# Nanobody edits against the bacterial UPF0102 protein COY17_04185

The starting design was a 119-residue nanobody (VHH) that sat across a helix of the target, the bacterial UPF0102 protein COY17_04185, and reached a neighbouring loop.

Target sequence: MNSTETGRKAETAARVYLEMRGFKILEQNWRRPRCEIDIVASKDGILHFVEVKYRRHDDQGSGLDAITASKLKQMQRSAWFYVDEVKWRGEYVLSAVEIAGPDFVVMGFLENIF

Starting nanobody: QVQLVESGGGLVQAGGSLRLSCGASGTILGDKFVGWYRQASGKQRELVASIISDRNIFYADSVKGRFTISRDNAKNTVYLQMNSLKPEDTAVYYCKAWDVSSDRLGEYWGQGTQVTVSS

Predicted complex (target, then binder):
């Protein structure tokens, strides 16, 4: 399984998890110049711009606290472009899901990380 | 062309059991993540159970311990065994397959099968 296939499976596993939690999935792998969003989802009238992190070993606790300031800025820029493009006027937040191992287990989910 | 077809629905008394089947043509379900959704009258469709792998299965809290998702790759079929059924389990049940080979939203839905649980 190559790294591109693994990434797609991890994003899809995160999508399954979000749907289990009651989210409606609007986009997967949304891209524009200098912008990317792994998953766009909505719940209770709030958009979530979700970063999916994958690691091969599932014997550790969640590592979601390791999002860099640079990555956070990229996520914010991408969220702004999406909101402007689709003319969203409601609330939105940044979120993250960590997926681990060959069975793509969810290790953590952080909402509203900004 | 991909088609998912649910079967096994019907009328059952509370406390009873049903097994739903989702058969597929035009695709291999063993290569997909697969789930069961339900939609009660007047409500939004909700995910009830999903199977990503034999070691990664999710159940909604409302059905955990009563419902079991499984698959038989030789028959290209995914099952939902529903035990200890309650009137609140009454809904149309849908099979869904997530396409894991695409970098865009990819999914297939069945047409649904009615489950009615009488008190």
């Amino acid at each position: 399984m190559n790294s591109t296939e693994t990434g797609r499976k991890a994003e899809t596993a995160a999508r399954v998890y979000l749907e289990m939690r009651g989210f409606k999935i609007l986009e997967q792998n949304w891209r524009r110049p200098r912008c990317e969003i792994d998953i766009v989802a909505s719940k209770d009238g709030i958009l979530h711009f979700v970063e999916v992190k994958y690691r091969r070993h599932d014997d550790q606790g969640s590592g979601l606290d390791a999002i860099t300031a640079s990555k956070l800025k990229q996520m914010q820029r991408s969220a702004w472009f999406y909101v402007d493009e689709v003319k969203w006027r409601g609330e939105y937040v940044l979120s993250a899901v960590e997926i681990a191992g060959p069975d793509f287990v969810v290790m953590g989910f952080l909402e509203n990380i900004f | 062309q991909v088609q998912l077809v649910e079967s096994g629905g019907g009328l059952v008394q509370a406390g009873g059991s049903l097994r739903l089947s989702c058969g597929a043509s035009g695709t291999i379900l063993g290569d997909k993540f697969v789930g069961w959704y339900r939609q009660a009258s007047g409500k939004q469709r909700e995910l009830v159970a999903s199977i990503i792998s034999d070691r990664n299965i999710f159940y909604a809290d409302s059905v955990k311990g009563r419902f079991t998702i499984s698959r038989d790759n030789a028959k290209n079929t995914v099952y939902l065994q529903m035990n200890s059924l309650k009137p609140e389990d009454t809904a149309v049940y849908y099979c869904k397959a997530w396409d894991v080979s695409s970098d865009r939203l990819g999914e297939y839905w069945g047409q649904g099968t009615q489950v009615t649980v009488s008190s």

Structures and outcomes alike were computed, so every statement about binding is a prediction rather than a measurement. Residues are numbered sequentially along each chain, without an antibody numbering scheme.

The binder's Phe33, Ile52, Trp98 and Val100 covered a largely nonpolar stretch of the helix, formed by target Thr12, Ala13 and Val16. Binder Leu47 and Phe58 rested on target Met20. Target Glu19 took hydrogen bonds from binder Tyr37 and Trp98 and a salt bridge from Lys96, while target Arg15 paired with binder Glu107. In CDR2, Ser53 and Asn56 hydrogen-bonded to the target's loop at Asp103 and Phe104.

Each candidate was made by editing the best design so far and was compared with it.

## p.Ser53Arg/p.Ser101Trp

With p.Ser53Arg/p.Ser101Trp, predicted affinity was much lower. Ser53 had hydrogen-bonded to target Asp103, and Ser101 in CDR3 had grazed target Arg8. No reliable pose emerged. Both replacements were far bulkier and may have crowded the interface, though neither could be blamed individually.

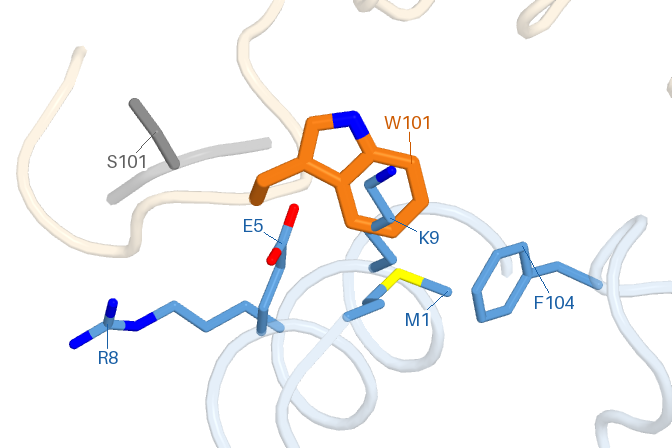
The p.Ser101Trp variant laid onto the earlier pose near target Glu5, Arg8 and Lys9, with the old side chain gray, the new one orange and target residues blue. Throughout, dashed lines are the polar contacts of just the one model drawn; the text follows the consensus of the predictions, so the two can differ.

## p.Phe33Glu/p.Arg104Met

The pair p.Phe33Glu/p.Arg104Met was predicted to destabilize the complex severely. Phe33 in CDR1 had covered target Thr12, Ala13 and Val16, whereas Arg104 in CDR3 only brushed target Gln28. The candidate could not be placed with confidence. A charge on that nonpolar patch was a plausible cause, but was not tested alone.

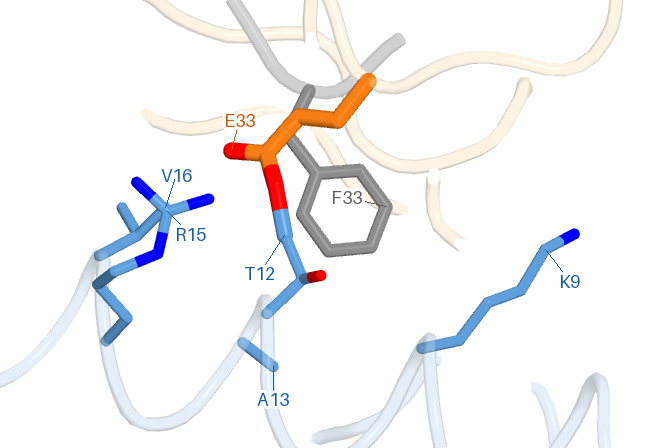
Close-up of p.Phe33Glu with target Thr12, Ala13 and Val16.

## p.Ser53His/p.Gly106Glu

Combining p.Ser53His/p.Gly106Glu made the modelled interaction far weaker and left the pose uncertain. Histidine put a ring where a small hydroxyl had met target Asp103. Glutamate replaced a flexible CDR3 glycine at the edge of target Arg15, and any attraction between those charges evidently did not rescue the pair.

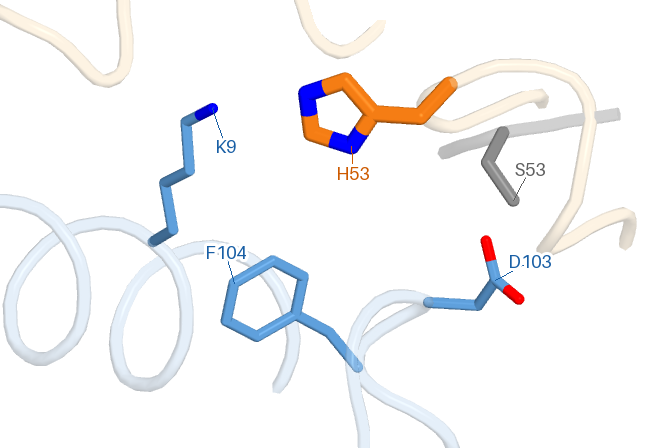
The p.Ser53His variant laid onto the earlier pose beside target Lys9, Asp103 and Phe104.

## p.Val100Ile

On its own, p.Val100Ile was computed to be highly unfavorable. Val100 in CDR3 had nestled against target Lys9 and Thr12, and isoleucine gave no dependable pose. Since it adds just one carbon, the result suggested little spare room against the helix.

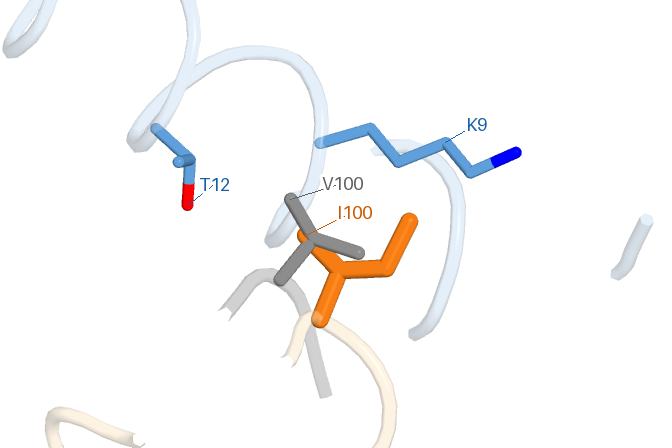
Close-up of p.Val100Ile with target Lys9 and Thr12.

## p.Ser53Asp

Predicted affinity was sharply lower after p.Ser53Asp. Serine's hydroxyl could donate a hydrogen bond to target Asp103, whereas aspartate normally cannot and brings a like charge. Repulsion and the lost bond probably explained why no convincing pose was found.

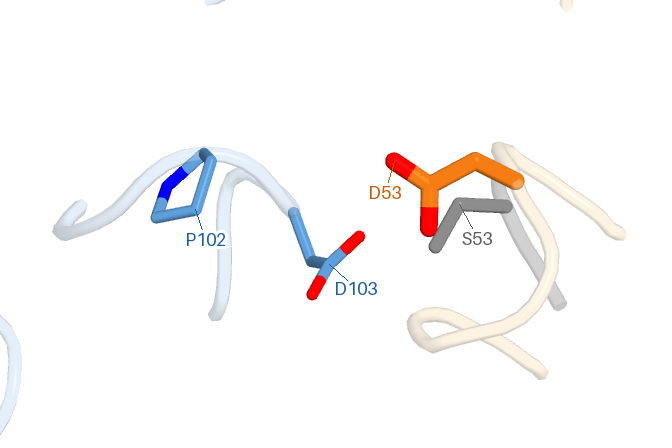
The p.Ser53Asp variant laid onto the earlier pose by target Pro102 and Asp103.

## p.Ile52Tyr/p.Asn56His

The CDR2 edits p.Ile52Tyr/p.Asn56His greatly weakened the modelled interaction. Ile52 had lain on target Ala13 and Val16, and Asn56 had hydrogen-bonded to the backbone of target Asp103 and Phe104. Either new ring might have disrupted these close fits, but the pose was too uncertain to say which.

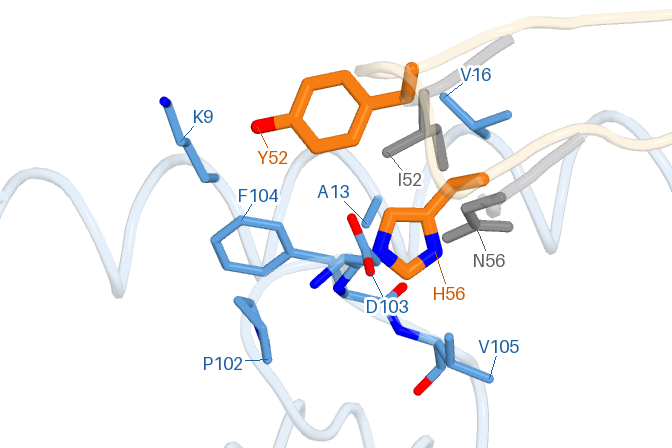
The p.Ile52Tyr/p.Asn56His variant laid onto the earlier pose, with target Ala13, Val16, Asp103 and Phe104.

## p.Phe33Trp/p.Ser50Arg

Together, p.Phe33Trp/p.Ser50Arg were predicted to be strongly destabilizing, with no trustworthy pose. Tryptophan enlarged the ring lying on the target helix. Arginine put a long, charged chain where Ser50 in CDR2 had just reached target Val16. Crowding at either site was a reasonable explanation.

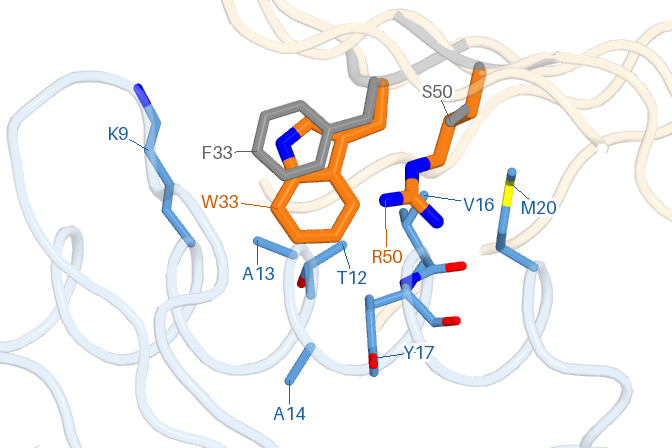
The p.Phe33Trp/p.Ser50Arg variant laid onto the earlier pose, with target Thr12, Ala13, Val16 and Met20.

## p.Ser101Ala

The single edit p.Ser101Ala gave higher predicted affinity. Serine had only skimmed target Arg8, while alanine formed a hydrogen bond to it through the backbone. A methyl group cannot make that bond, so the benefit may have come from how CDR3 settled. This became the best design so far.

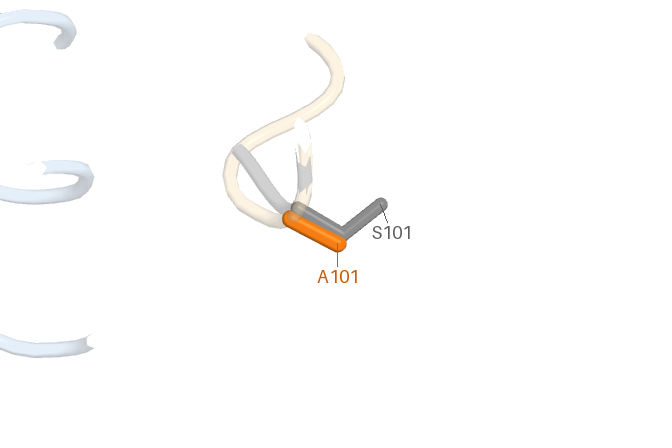
Close-up of p.Ser101Ala, with no target residue near enough to be drawn.

## p.Ser53Thr/p.Leu105Arg

With p.Ser53Thr/p.Leu105Arg, predicted affinity was essentially unchanged. Threonine preserved the hydrogen bond to target Asp103. Leu105 in CDR3 had leaned on target Arg15, Ile25, Glu27 and Gln28, but arginine only brushed Gln28 and Asn29. Binder Lys96 lost its salt bridge, while Phe58 gained contact with target Tyr17, so gains and losses may have balanced. The pair was not kept.

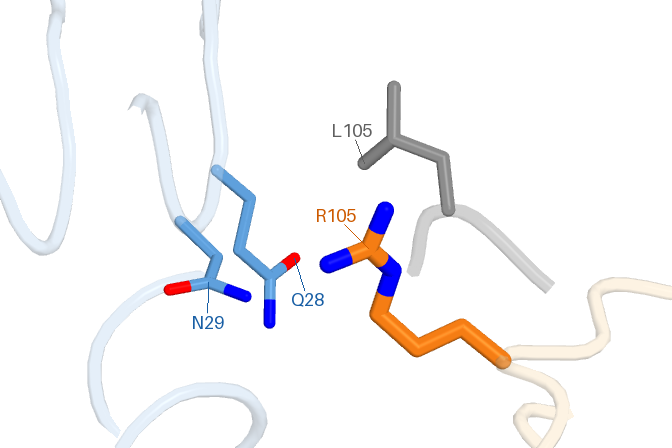
Close-up of p.Leu105Arg with target Gln28 and Asn29, the old binder laid onto the new pose.

## p.Ser53Asn/p.Asp103Glu

The candidate carrying p.Ser53Asn/p.Asp103Glu was computed to be very unfavorable and had no well-defined pose. The binder's own Asp103, in CDR3, had only fringe contacts with target Arg8, Gln28 and Asn29. Asparagine at 53 could still donate hydrogen bonds, but its longer reach may have misfitted the target's Asp103. The two effects were not separated.

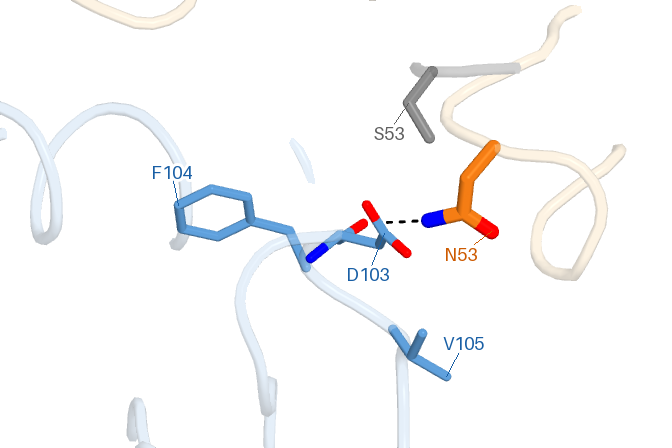
Close-up of p.Ser53Asn with target Asp103, Phe104 and Val105.

## p.Ser53Thr/p.Val100Thr

The modelled interaction got stronger with p.Ser53Thr/p.Val100Thr. Thr53 held the hydrogen bond to target Asp103, and Thr100 kept valine's packing on target Lys9 and Thr12. Binder Gly106 also gained a backbone hydrogen bond to target Arg15. Unlike isoleucine, threonine matches valine's size, and its hydroxyl may suit those polar neighbours. Neither edit could take sole credit, and both were carried forward.

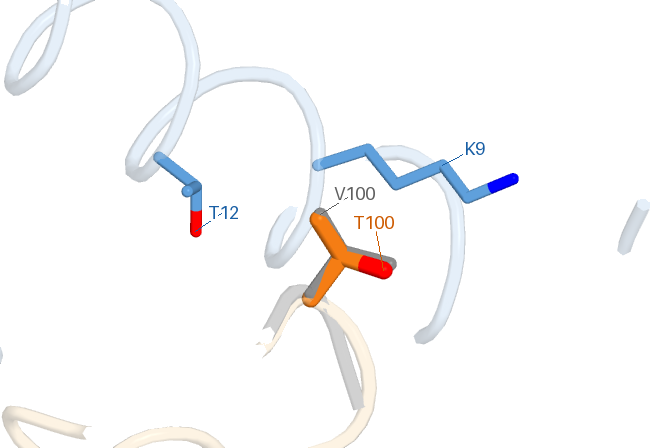
Close-up of p.Val100Thr with target Lys9 and Thr12.

## p.Phe58Asn/p.Gly106Tyr

Introducing p.Phe58Asn/p.Gly106Tyr was predicted to stabilize the complex. Yet Asn58 in CDR2 hardly reached target Met20, on which phenylalanine had rested, and Tyr106 made no lasting contact in place of glycine's bond to target Arg15.

Elsewhere, binder Tyr37 and Leu47 gained packing on target Glu19, and Asn56 on target Val105. The Lys96 salt bridge disappeared, along with contacts from Ile52 to target Ala13 and from Trp98 to target Arg15. The binder may have reseated, but the contacts did not clearly explain the gain. Both edits joined the best design so far.

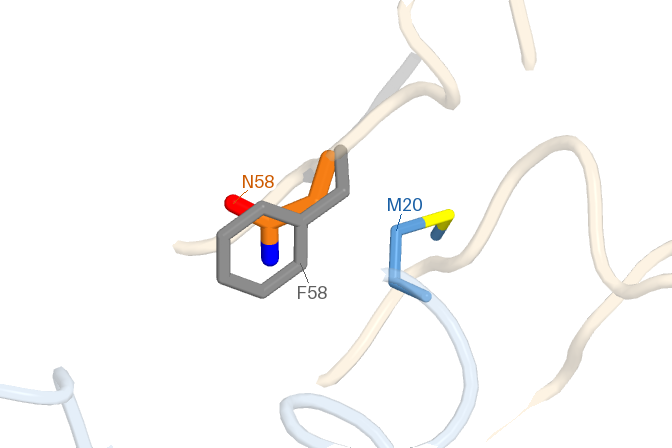
Close-up of p.Phe58Asn with target Met20.

## p.Arg55Asn/p.Ala101Thr

The pair p.Arg55Asn/p.Ala101Thr was computed to be roughly neutral. Asn55 in CDR2 lay against target Asp103 as arginine had, and Thr101 stayed peripheral, near target Glu5 and Lys9. Binder Leu105 gained contact with target Arg8, but neither edit was retained.

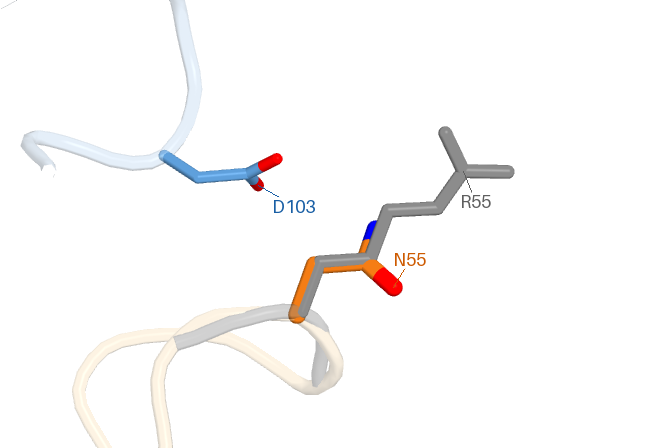
Close-up of p.Arg55Asn with target Asp103.

## p.Ser50Ile/p.Asn56Ile

For p.Ser50Ile/p.Asn56Ile, predicted affinity was far lower and the pose unresolved. Ser50 had lightly touched target Val16 and Met20, where isoleucine may have been too bulky. At 56, isoleucine lacked the amide suited to bonding with the backbone of target Asp103 and Phe104. Either change could have been responsible.

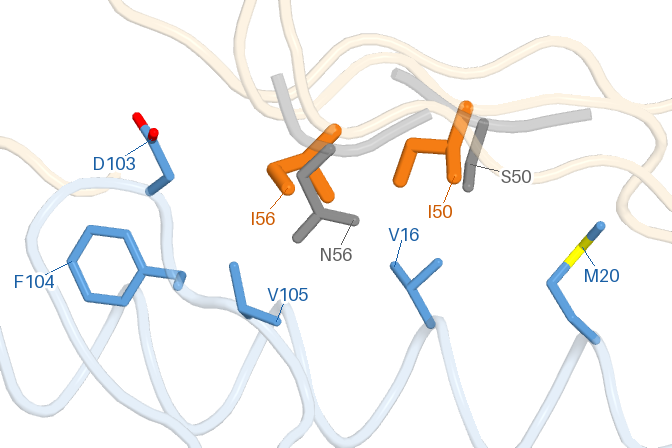
Close-up of p.Ser50Ile/p.Asn56Ile with target Val16, Met20, Asp103, Phe104 and Val105.

## p.Ile52Val/p.Thr53Val

The modelled interaction became much weaker with p.Ile52Val/p.Thr53Val. The shorter Val52 lost its packing on target Val16 and only grazed the target's loop. Val53 still touched target Asp103 but had no hydroxyl to bond with it. Contacts from binder Asn56 to target Val105 and from Thr100 to target Arg8 also vanished, suggesting a looser grip on both helix and loop.

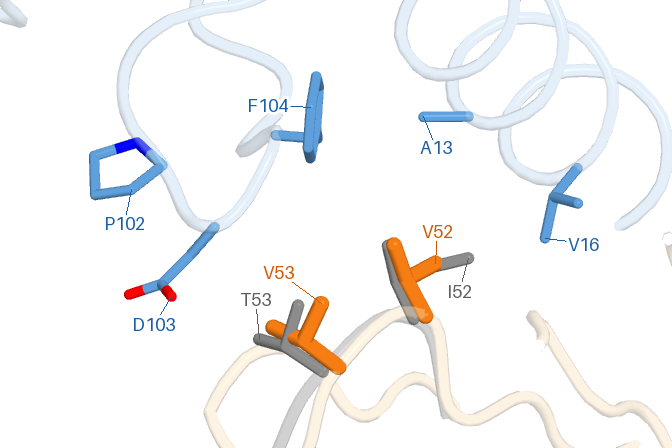
Close-up of p.Ile52Val/p.Thr53Val with target Ala13, Val16, Asp103 and Phe104.

## p.Ala101Thr

Tested alone, p.Ala101Thr left predicted affinity about where it was. Alanine by now only skirted target Glu5 and Arg8, and threonine added a faint touch on Lys9. This edge position seemed to accept either small residue, and alanine stayed.

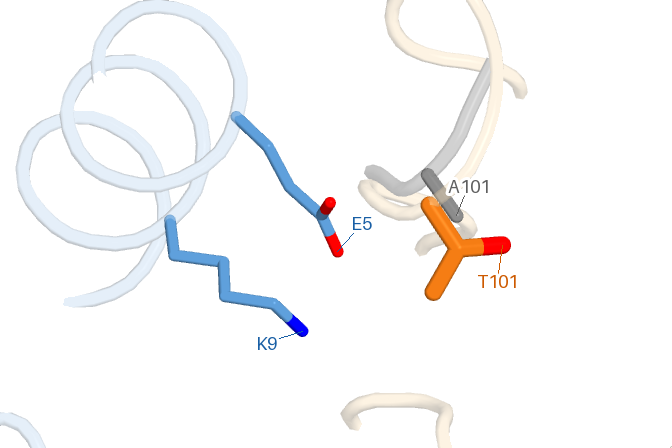
Close-up of p.Ala101Thr with target Glu5 and Lys9.

## p.Arg55Asn

By itself, p.Arg55Asn neither strengthened nor weakened the modelled interaction appreciably. Both side chains rested on target Asp103 without a salt bridge, so the positive charge apparently contributed little. Arginine was retained.

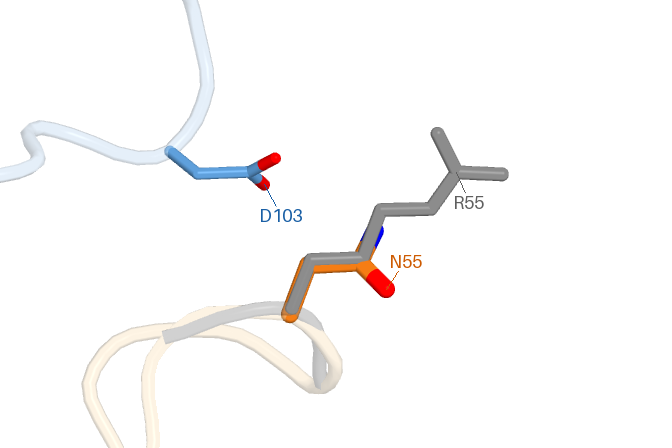
Close-up of p.Arg55Asn with target Asp103.

## p.Leu105His

The edit p.Leu105His had little effect on the complex's predicted stability. Leucine had only loose contact with target Arg8, Thr12 and Gln28. Histidine packed against Arg8, and binder Ala101 regained its backbone hydrogen bond there. These added contacts brought no evident benefit, and leucine remained.

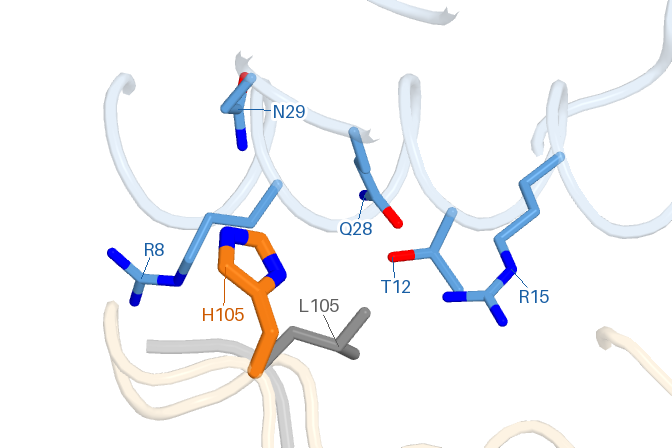
Close-up of p.Leu105His with target Arg8, Thr12, Arg15 and Gln28.

## p.Asn58Arg

Predicted affinity held steady with p.Asn58Arg. Asparagine had scarcely met target Met20, while the longer arginine reached target Tyr17. The position appeared to tolerate quite different side chains, and the edit was not adopted.

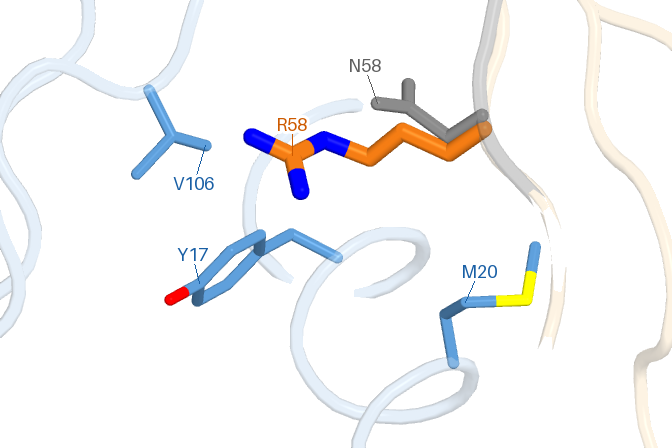
Close-up of p.Asn58Arg with target Tyr17, Met20 and Val106.

## The resulting design

The best design overall carried p.Ser53Thr/p.Phe58Asn/p.Val100Thr/p.Ser101Ala/p.Gly106Tyr. Its predicted affinity was much higher than that of the start, and its interface was modelled with confidence.

Final nanobody: QVQLVESGGGLVQAGGSLRLSCGASGTILGDKFVGWYRQASGKQRELVASIITDRNINYADSVKGRFTISRDNAKNTVYLQMNSLKPEDTAVYYCKAWDTASDRLYEYWGQGTQVTVSS

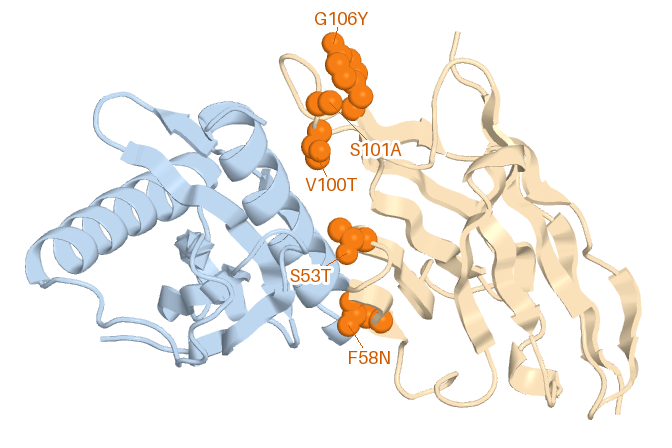
The whole final complex, with the target pale blue, the binder pale orange and the side chains that differ from the start as orange spheres.

## What the predictions favored on this target

The predictions favored nonpolar cover for the target helix. In the final model, binder Phe33 lay on target Lys9, Thr12 and Ala13, Ile52 and Trp98 on Val16, and Leu47 on Val16, Glu19 and Met20. Every candidate altering Phe33, Ile52 or the nearby Ser50 was computed to be far less favorable, although each carried two edits.

The helix's charged residues had polar partners. Binder Thr100 hydrogen-bonded to target Lys9, and both Thr100 and Ser102 made backbone hydrogen bonds to target Arg8. Binder Tyr37 bonded to target Glu19 and Glu107 paired with target Arg15, though these two were never varied.

At the target's Asp103 loop, the predictions favored a small hydroxyl residue, serine or threonine, at binder position 53, with Asn56 bonding to the backbone. Binder positions 55, 58, 101 and 105 were more tolerant, and extra contacts there did not reliably raise predicted affinity.

The clearest things to avoid, each isolated by a single edit, were a negative charge at binder position 53 and a side chain larger than valine at 100. Paired edits also argued against adding bulk at 53 or removing its hydroxyl, and against replacing the amide at 56.